# Side-chain swaps in a nanobody against a bacterial monooxygenase

An isoleucine on a helix of the target, the antibiotic biosynthesis monooxygenase from Propionibacteriales, meets a phenylalanine, an arginine and a tryptophan from the starting nanobody's framework. It belongs to a helical site that mixes hydrophobic, polar and charged side chains. Every structure here is a model, and every effect on binding is computed from such models rather than measured.

Target sequence: MIVLSRFRVDAVAEATFLPQAEAAIAVLRRREGLLSLDFGRNLDEPDLWTITTRWADVGSYRRALSGIESKSVVVPLLSLAVDEPSAYESPELVGENWARGSSRPG

Starting nanobody: QVQLQESGGGLVQAGGSLRLSCTTSGFTSNIVIYSWFRQAPGEEREFVGAINSPGGQTYYADSVKGRFTISRDNAKNTFYLQMNSLKTEDTAVYYCAAVLLYTTASGEGPVEFYWGQGTQVTVSS

Here is the predicted structure of the unmutated complex.
Amino acid sequence: MIVLSRFRVDAVAEATFLPQAEAAIAVLRRREGLLSLDFGRNLDEPDLWTITTRWADVGSYRRALSGIESKSVVVPLLSLAVDEPSAYESPELVGENWARGSSRPG
Amino acid sequence: QVQLQESGGGLVQAGGSLRLSCTTSGFTSNIVIYSWFRQAPGEEREFVGAINSPGGQTYYADSVKGRFTISRDNAKNTFYLQMNSLKTEDTAVYYCAAVLLYTTASGEGPVEFYWGQGTQVTVSS
Repeated sequence: MIVLSRFRVDAVAEATFLPQAEAAIAVLRRREGLLSLDFGRNLDEPDLWTITTRWADVGSYRRALSGIESKSVVVPLLSLAVDEPSAYESPELVGENWARGSSRPG
Repeated sequence: QVQLQESGGGLVQAGGSLRLSCTTSGFTSNIVIYSWFRQAPGEEREFVGAINSPGGQTYYADSVKGRFTISRDNAKNTFYLQMNSLKTEDTAVYYCAAVLLYTTASGEGPVEFYWGQGTQVTVSS
């Protein structure tokens, strides 16, 4: 399960964004079910940044956003992200026709 | 020793204003977020807003956005919650908190949370 969050951060906001992103990353790294975390800056658009995470499942991700630490640090940072869908699941887990509401055997 | 102390709580009429203060002591320059939380009787503690360091960007819960303002005075080691257009739903104990990020030899270190004692805000109709 992948979460791709993108941030538009101009040069003025960078000094504020970086410490906040670092704190959010530190909180996320302590969460159960986190498989990987990548913090990156776009090579073509230098104002564009990503925090991309992989999780064992959707439940792990949802629990990672709960509680006082996440609500203090992670949720406020994610509120600055570009307003777009961020959660992705592996195609084999979603299945070929799952999006139309059909049940699928295991 | 890291300490936070809230002040400025009290009784105020709906539509009124109140400013809370949080004085910090024993901190190093590693505070990255100053935040306010509140807890009403029988409810869970909820996030109100935060101001980050060094840039001073602010973040607010939807329930208070446009009415509450967080600011910081580094010379006084104090940060503030200015509450305007108060509603009875804003009645709660208000807590300040500081978030510290420590750096270790291997990179980023632990995030530490420090809490104040709380100050009561009561908004009457």

Numbering runs sequentially along each chain, without an antibody scheme. Target residues are labelled as such, and all others belong to the binder. Each trial is compared with the working design, the best variant up to that point.

## Trial 1

What follows from V32->M + N52->S, a longer side chain in CDR1 and a shorter one in CDR2?

Result: Computed binding goes down. V32 only grazes target P19 and A23, while N52 rests on target T16 and hydrogen-bonds to target Q20. Serine may not reach that partner, or methionine may crowd the helix, but the variant has no reliable pose to check.

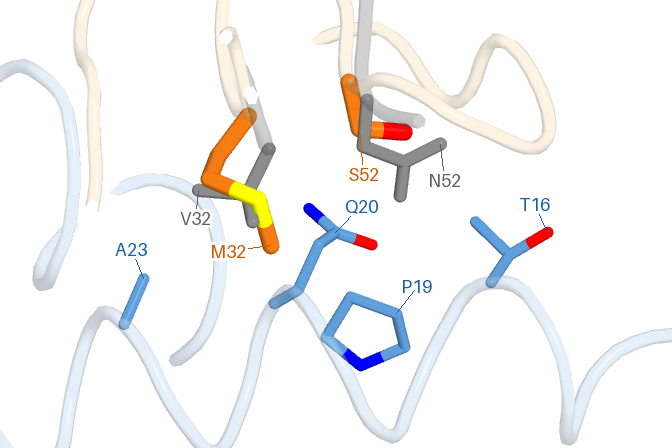
V32->M + N52->S near target T16, P19, Q20 and A23, with old side chains gray, new ones orange and target residues blue. Throughout, dashed lines are the polar contacts of just the one model drawn; the text counts only contacts that most of the models share.

## Trial 2

How does N52->D fare, keeping the shape of this CDR2 residue but adding a charge?

Result: The swap is predicted to be harmful. Aspartate cannot donate a side-chain hydrogen bond as asparagine can, which may spoil the link to target Q20. Its charge may also be costly beside target T16, though its placement is uncertain.

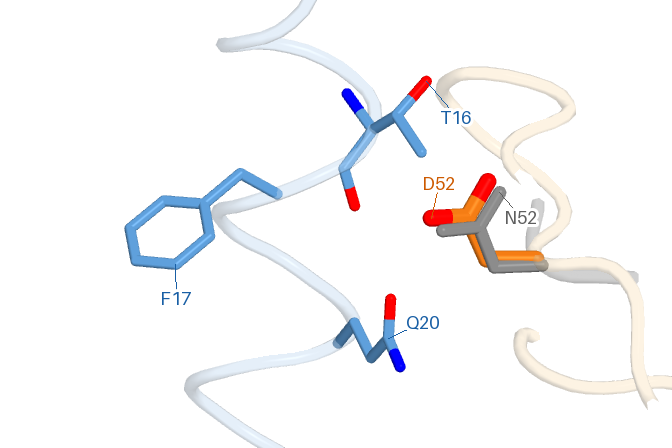
N52->D laid onto the earlier design's pose, with target T16, F17 and Q20.

## Trial 3

What do the aromatic rings of Q57->F + L101->Y do?

Result: They lower computed binding. In the working design, Q57 of CDR2 lies against target L80, and L101 of CDR3 against target E22. Either ring could be too bulky, but without a trustworthy pose or separate swaps, this trial cannot assign the blame.

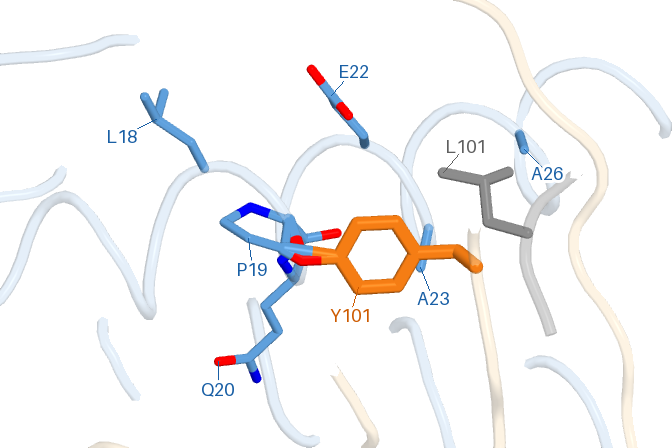
L101->Y with target L18, P19, Q20, E22, A23 and A26.

## Trial 4

What is the effect of I33->N + V99->I, in CDR1 and CDR3?

Result: The pair is predicted to be harmful. Both original residues touch target V73, and the swaps make one polar and the other larger. That may disturb a small hydrophobic cluster, although the new contacts cannot be placed with confidence.

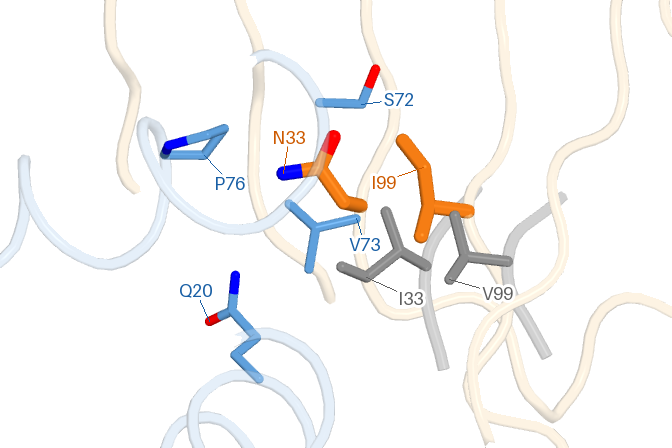
I33->N + V99->I with target Q20, S72, V73 and P76.

## Trial 5

Which way does G55->S + L101->K move the prediction?

Result: Computed binding falls, and no dependable pose emerges. The backbone of G55 in CDR2 hydrogen-bonds to target T16, perhaps using a conformation that favors glycine. Lysine might seem a natural partner for target E22, which L101 touches, but any such benefit fails to carry the pair.

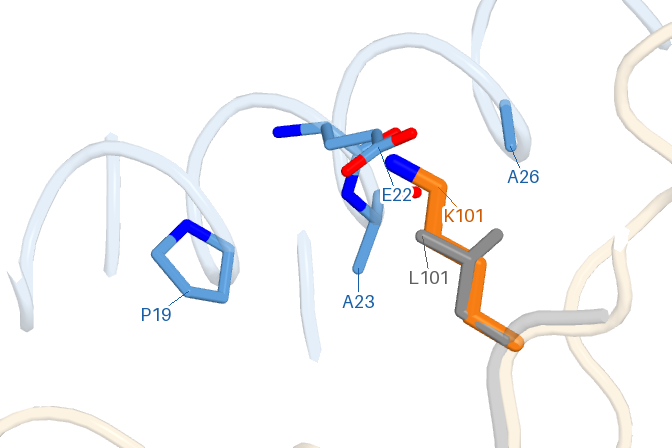
L101->K laid onto the earlier design's pose, with target P19, E22, A23 and A26.

## Trial 6

What happens with I33->N + F113->V?

Result: Computed binding goes down. F113 in CDR3 spans target E69, S72 and V73, and I33 also leans on target V73. The variant's pose is unresolved, but shrinking one side chain while making the other polar plausibly leaves that valine poorly covered.

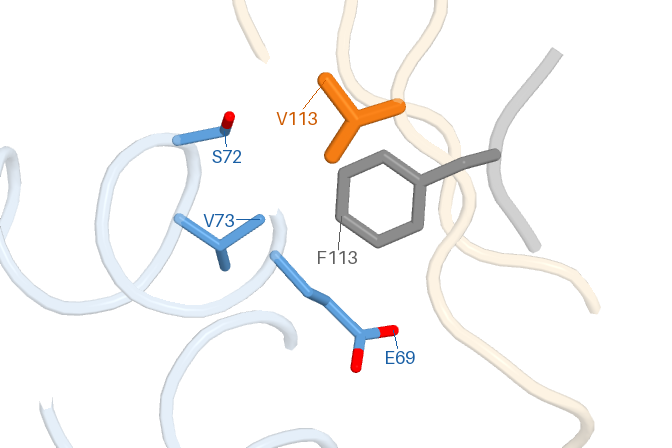
F113->V with target E69, S72 and V73.

## Trial 7

How does CDR2 respond to P54->V + Y59->Q?

Result: The change is predicted to be harmful. P54 just brushes target A15, whereas Y59 sits against target P76. Aromatic rings pack well on proline, so glutamine may forfeit a useful contact, and removing P54 may loosen the loop. The modelled complex is too uncertain to confirm either idea.

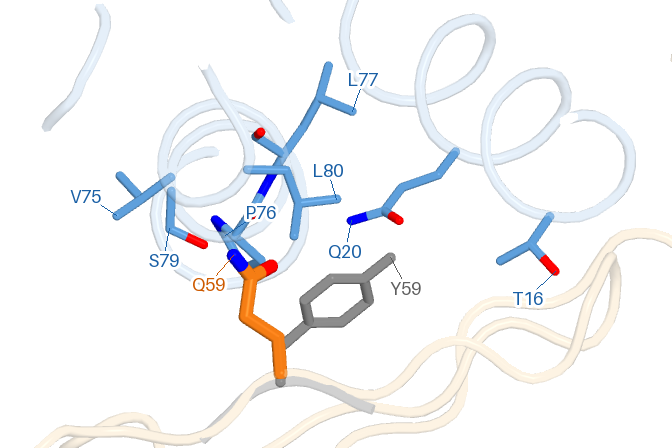
Y59->Q laid onto the earlier design's pose, with target T16, Q20, V75, P76, L77, S79 and L80.

## Trial 8

What comes of V99->Y + P110->Q in CDR3?

Result: Computed binding drops, so the starting nanobody remains the working design. V99 contacts target V73, while P110 has no lasting partner. Tyrosine may overfill a space suited to valine, though there is no firm pose to show it.

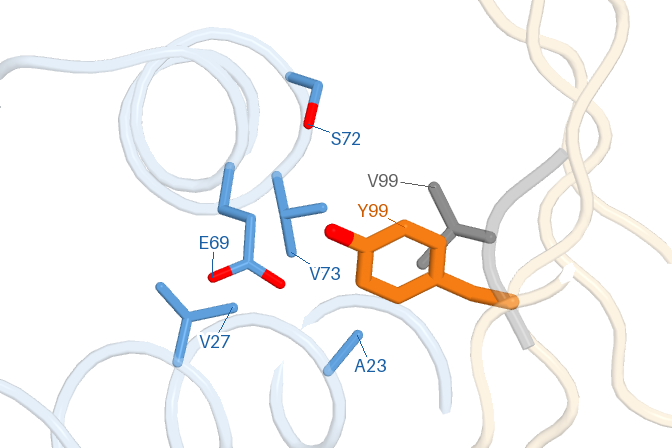
V99->Y with target A23, V27, E69, S72 and V73.

## Trial 9

What does I33->N + G109->K do, in CDR1 and CDR3?

Result: Computed binding goes up sharply, and this becomes the working design. Position 33 trades its packing against target V73 for a hydrogen bond to the backbone of target S72. Where G109 merely skimmed target A26, K109 lies along target E22 and forms a salt bridge with it. V32 also settles against target Q20 and A23.

I33->N was part of the losing pairs in trials 4 and 6, which makes the lysine a tempting explanation, but neither swap is tested alone.

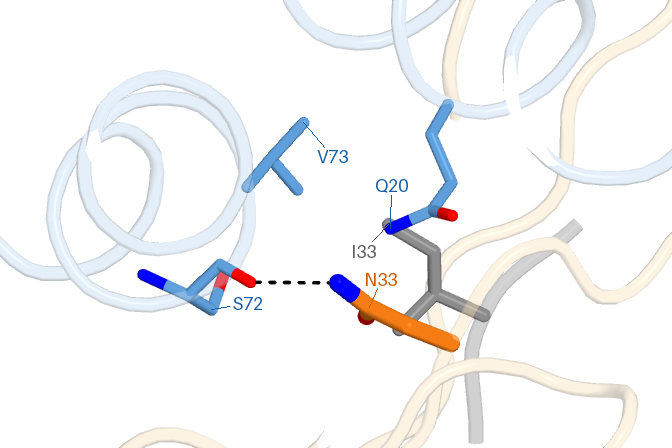
I33->N with target Q20, S72 and V73.

## Trial 10

How does L101->Y fare on its own?

Result: It is predicted to be very harmful. Leucine in this CDR3 position touches target E22 and A23. Tyrosine keeps target A23 but leaves target E22 for target P19 and Q20. The ring finds contacts, yet apparently fits this helix less well than the smaller leucine.

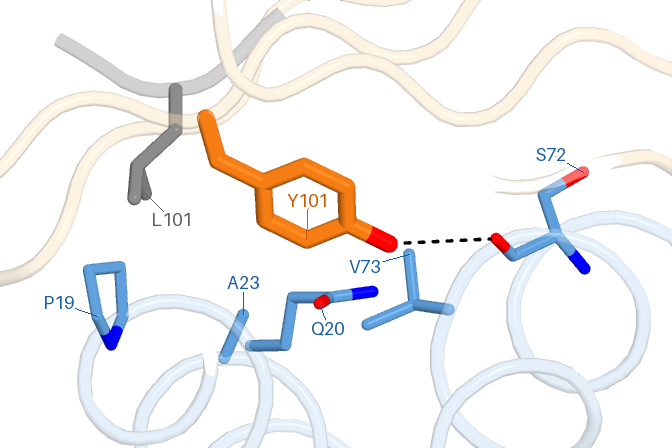
L101->Y with target P19, Q20, A23, S72 and V73, the old binder laid onto the new pose.

## Trial 11

What follows from L100->G + P110->D, at CDR3 positions with no stable hold on the target?

Result: Computed binding rises, and both swaps are carried forward. D110 forms a salt bridge with target R30, while G100 still has no steady partner. L101 gains target P19, but V32 loses its packing on target Q20 and A23, and K109 its salt bridge to target E22. The new charge pair, a more flexible loop or both may outweigh those losses.

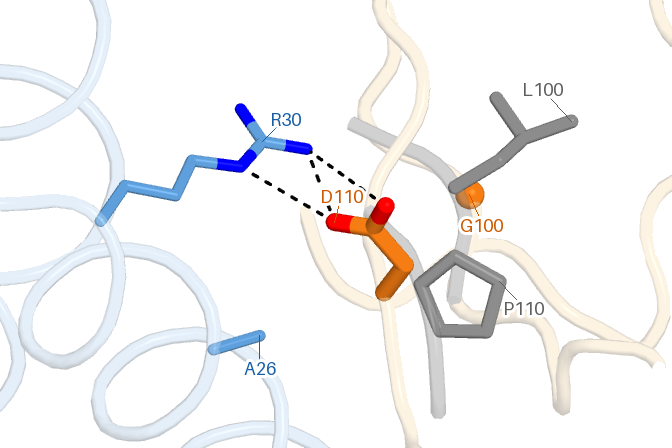
L100->G + P110->D with target A26 and R30.

## Trial 12

What happens when A50->Y enlarges a CDR2 side chain?

Result: The swap is predicted to be helpful and joins the working design. Alanine hardly reaches target S72, whereas tyrosine hydrogen-bonds to target Q20 and rests against target P76. N52 loses its packing on target Q20. The gain belongs to this single swap, probably because tyrosine fills spare room and offers both a ring and a polar tip.

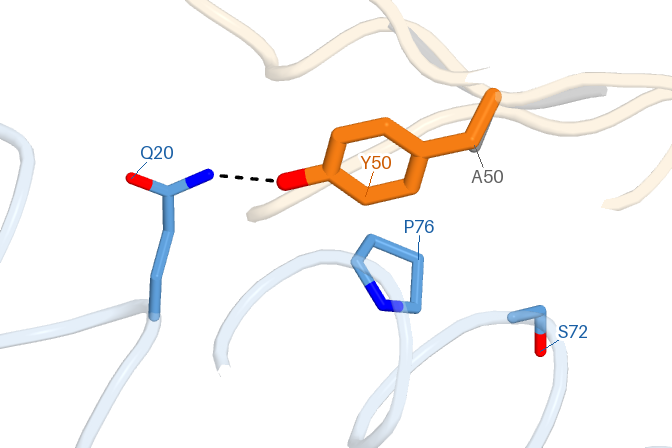
A50->Y with target Q20, S72 and P76.

## Trial 13

How does N52->H, nearby in CDR2, affect the design?

Result: Computed binding goes down steeply. N52 now only brushes target T16 and Q20. Histidine presses on both and hydrogen-bonds to target Q20, while P54 loses its contact with target T16. The ring may displace the loop, though the contacts alone do not explain so large a loss.

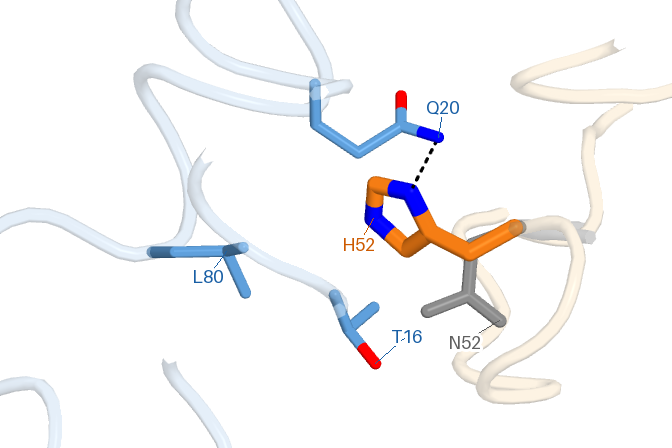
N52->H with target T16, Q20 and L80.

## Trial 14

What does lengthening a CDR3 acid with D110->E do?

Result: It is predicted to be harmless, leaving computed binding about level, and the working design keeps D110. Either acid forms a salt bridge with target R30, which suggests that charge matters more here than exact reach.

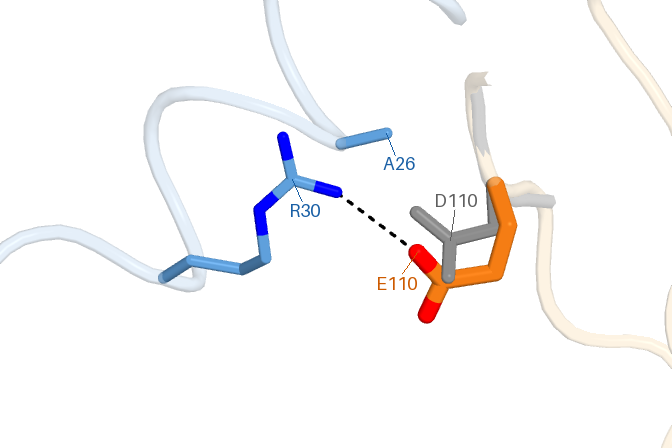
D110->E with target A26 and R30.

## Trial 15

What is the effect of S35->Y + F113->Q, adding a ring in CDR1 and removing one in CDR3?

Result: Computed binding falls a long way. S35 scarcely meets target S72, while Y35 packs against it and hydrogen-bonds to its backbone. Q113 retains target E69 and bonds to target S72, but gives up phenylalanine's contact with target V73.

Elsewhere, V32 and N33 gain contacts with target Q20, F47 loses target K71 and S72, and Y59 loses target V75. The added hydrogen bonds seem a poor exchange for the lost packing, although either swap could be responsible.

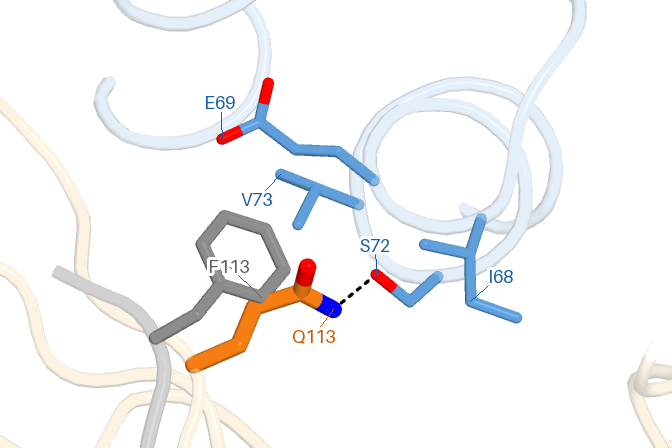
F113->Q with target I68, E69, S72 and V73.

## Trial 16

How does Q57->Y in CDR2 fare?

Result: The swap is predicted to be strongly harmful. Glutamine lies against target L80, and the tyrosine variant cannot be reliably positioned. Together with the phenylalanine in trial 3, this suggests that a rigid ring fits poorly here, even beside a hydrophobic partner.

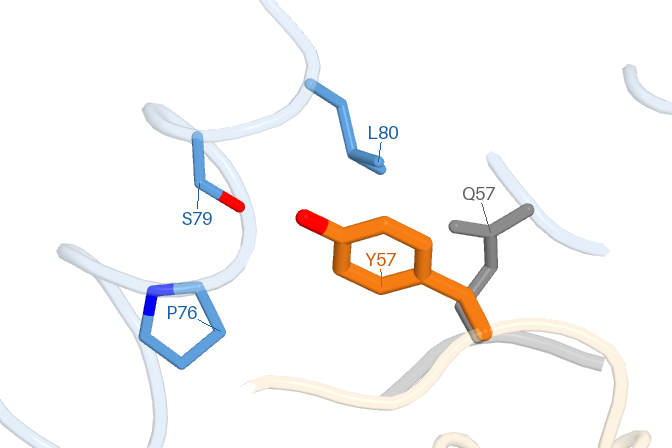
Q57->Y laid onto the earlier design's pose, with target P76, S79 and L80.

## Trial 17

What comes of A105->S + K109->P in CDR3?

Result: Computed binding drops heavily, with no credible pose for the variant. A105 has no persistent target contact, while K109 lies on target E22. Proline is the likelier cause, since it removes that long, positive side chain and constrains the backbone, but the swaps are not separated.

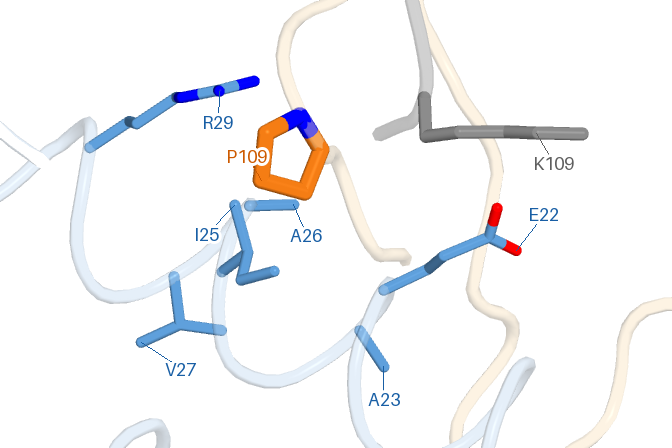
K109->P laid onto the earlier design's pose, with target E22, A23, I25, A26, V27 and R29.

## Trial 18

What does N33->Q + Y59->M do, in CDR1 and CDR2?

Result: Computed binding goes down. N33 by now only grazes target S72 and V73, whereas Q33 hydrogen-bonds to both the backbone and side chain of target S72. M59 keeps tyrosine's contacts with target P76 and S79 but loses target V75. F47, V111 and F113 gain target P76, A26 and V27, respectively. These contacts do not readily explain the decline, though losing the Y59 ring would also fit trial 7.

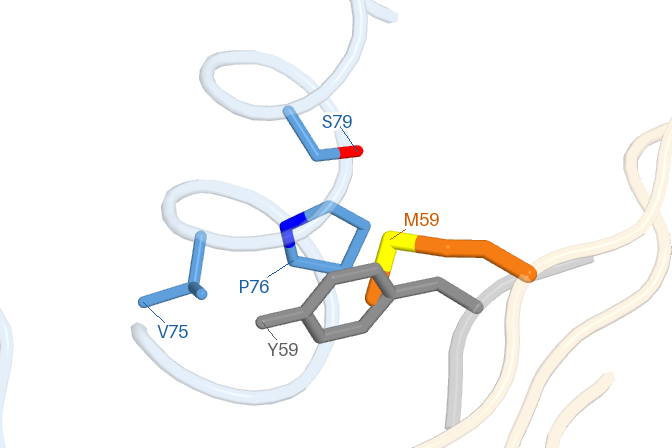
Y59->M with target V75, P76 and S79.

## The best design and what the target wants

The best design is that of trial 12, which carries I33->N + A50->Y + L100->G + G109->K + P110->D. Its computed binding is far above that of the start, and its interface is modelled with confidence.

Final nanobody: QVQLQESGGGLVQAGGSLRLSCTTSGFTSNIVNYSWFRQAPGEEREFVGYINSPGGQTYYADSVKGRFTISRDNAKNTFYLQMNSLKTEDTAVYYCAAVGLYTTASGEKDVEFYWGQGTQVTVSS

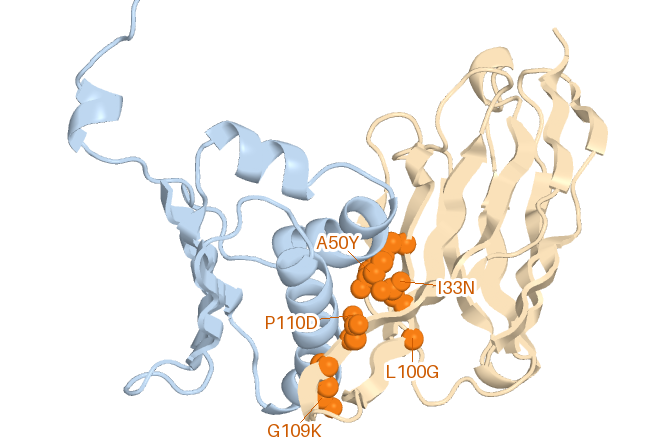
The whole final complex, with the target pale blue, the binder pale orange and side chains that differ from the start as orange spheres.

The predictions favor broad, largely hydrophobic coverage from target I68 to L80. Framework residues F37, R45 and W115 surround target I68, and F47 covers target K71 and S72, although no trial varies them. V99 and the ring of F113 cover target V73. Y50 and Y59 meet target P76, with Y50 also bonding to target Q20, and the flexible Q57 lies on target L80.

Along target P19 to R30, they favor aliphatic side chains alongside complementary charges. L101 and V111 meet target A23, K109 lies against target E22, and either acid at position 110 pairs with target R30. N33 and G100 belong to favored pairs, but their own contributions are unknown.

The predictions argue against tyrosine at binder positions 57 and 101, and against aspartate or histidine in place of N52. On the weaker evidence of paired swaps, they also disfavor enlarging V99, removing the rings of Y59 or F113, and putting proline at 109. Extra hydrogen bonds do not ensure better computed binding, especially when existing packing is lost along the way.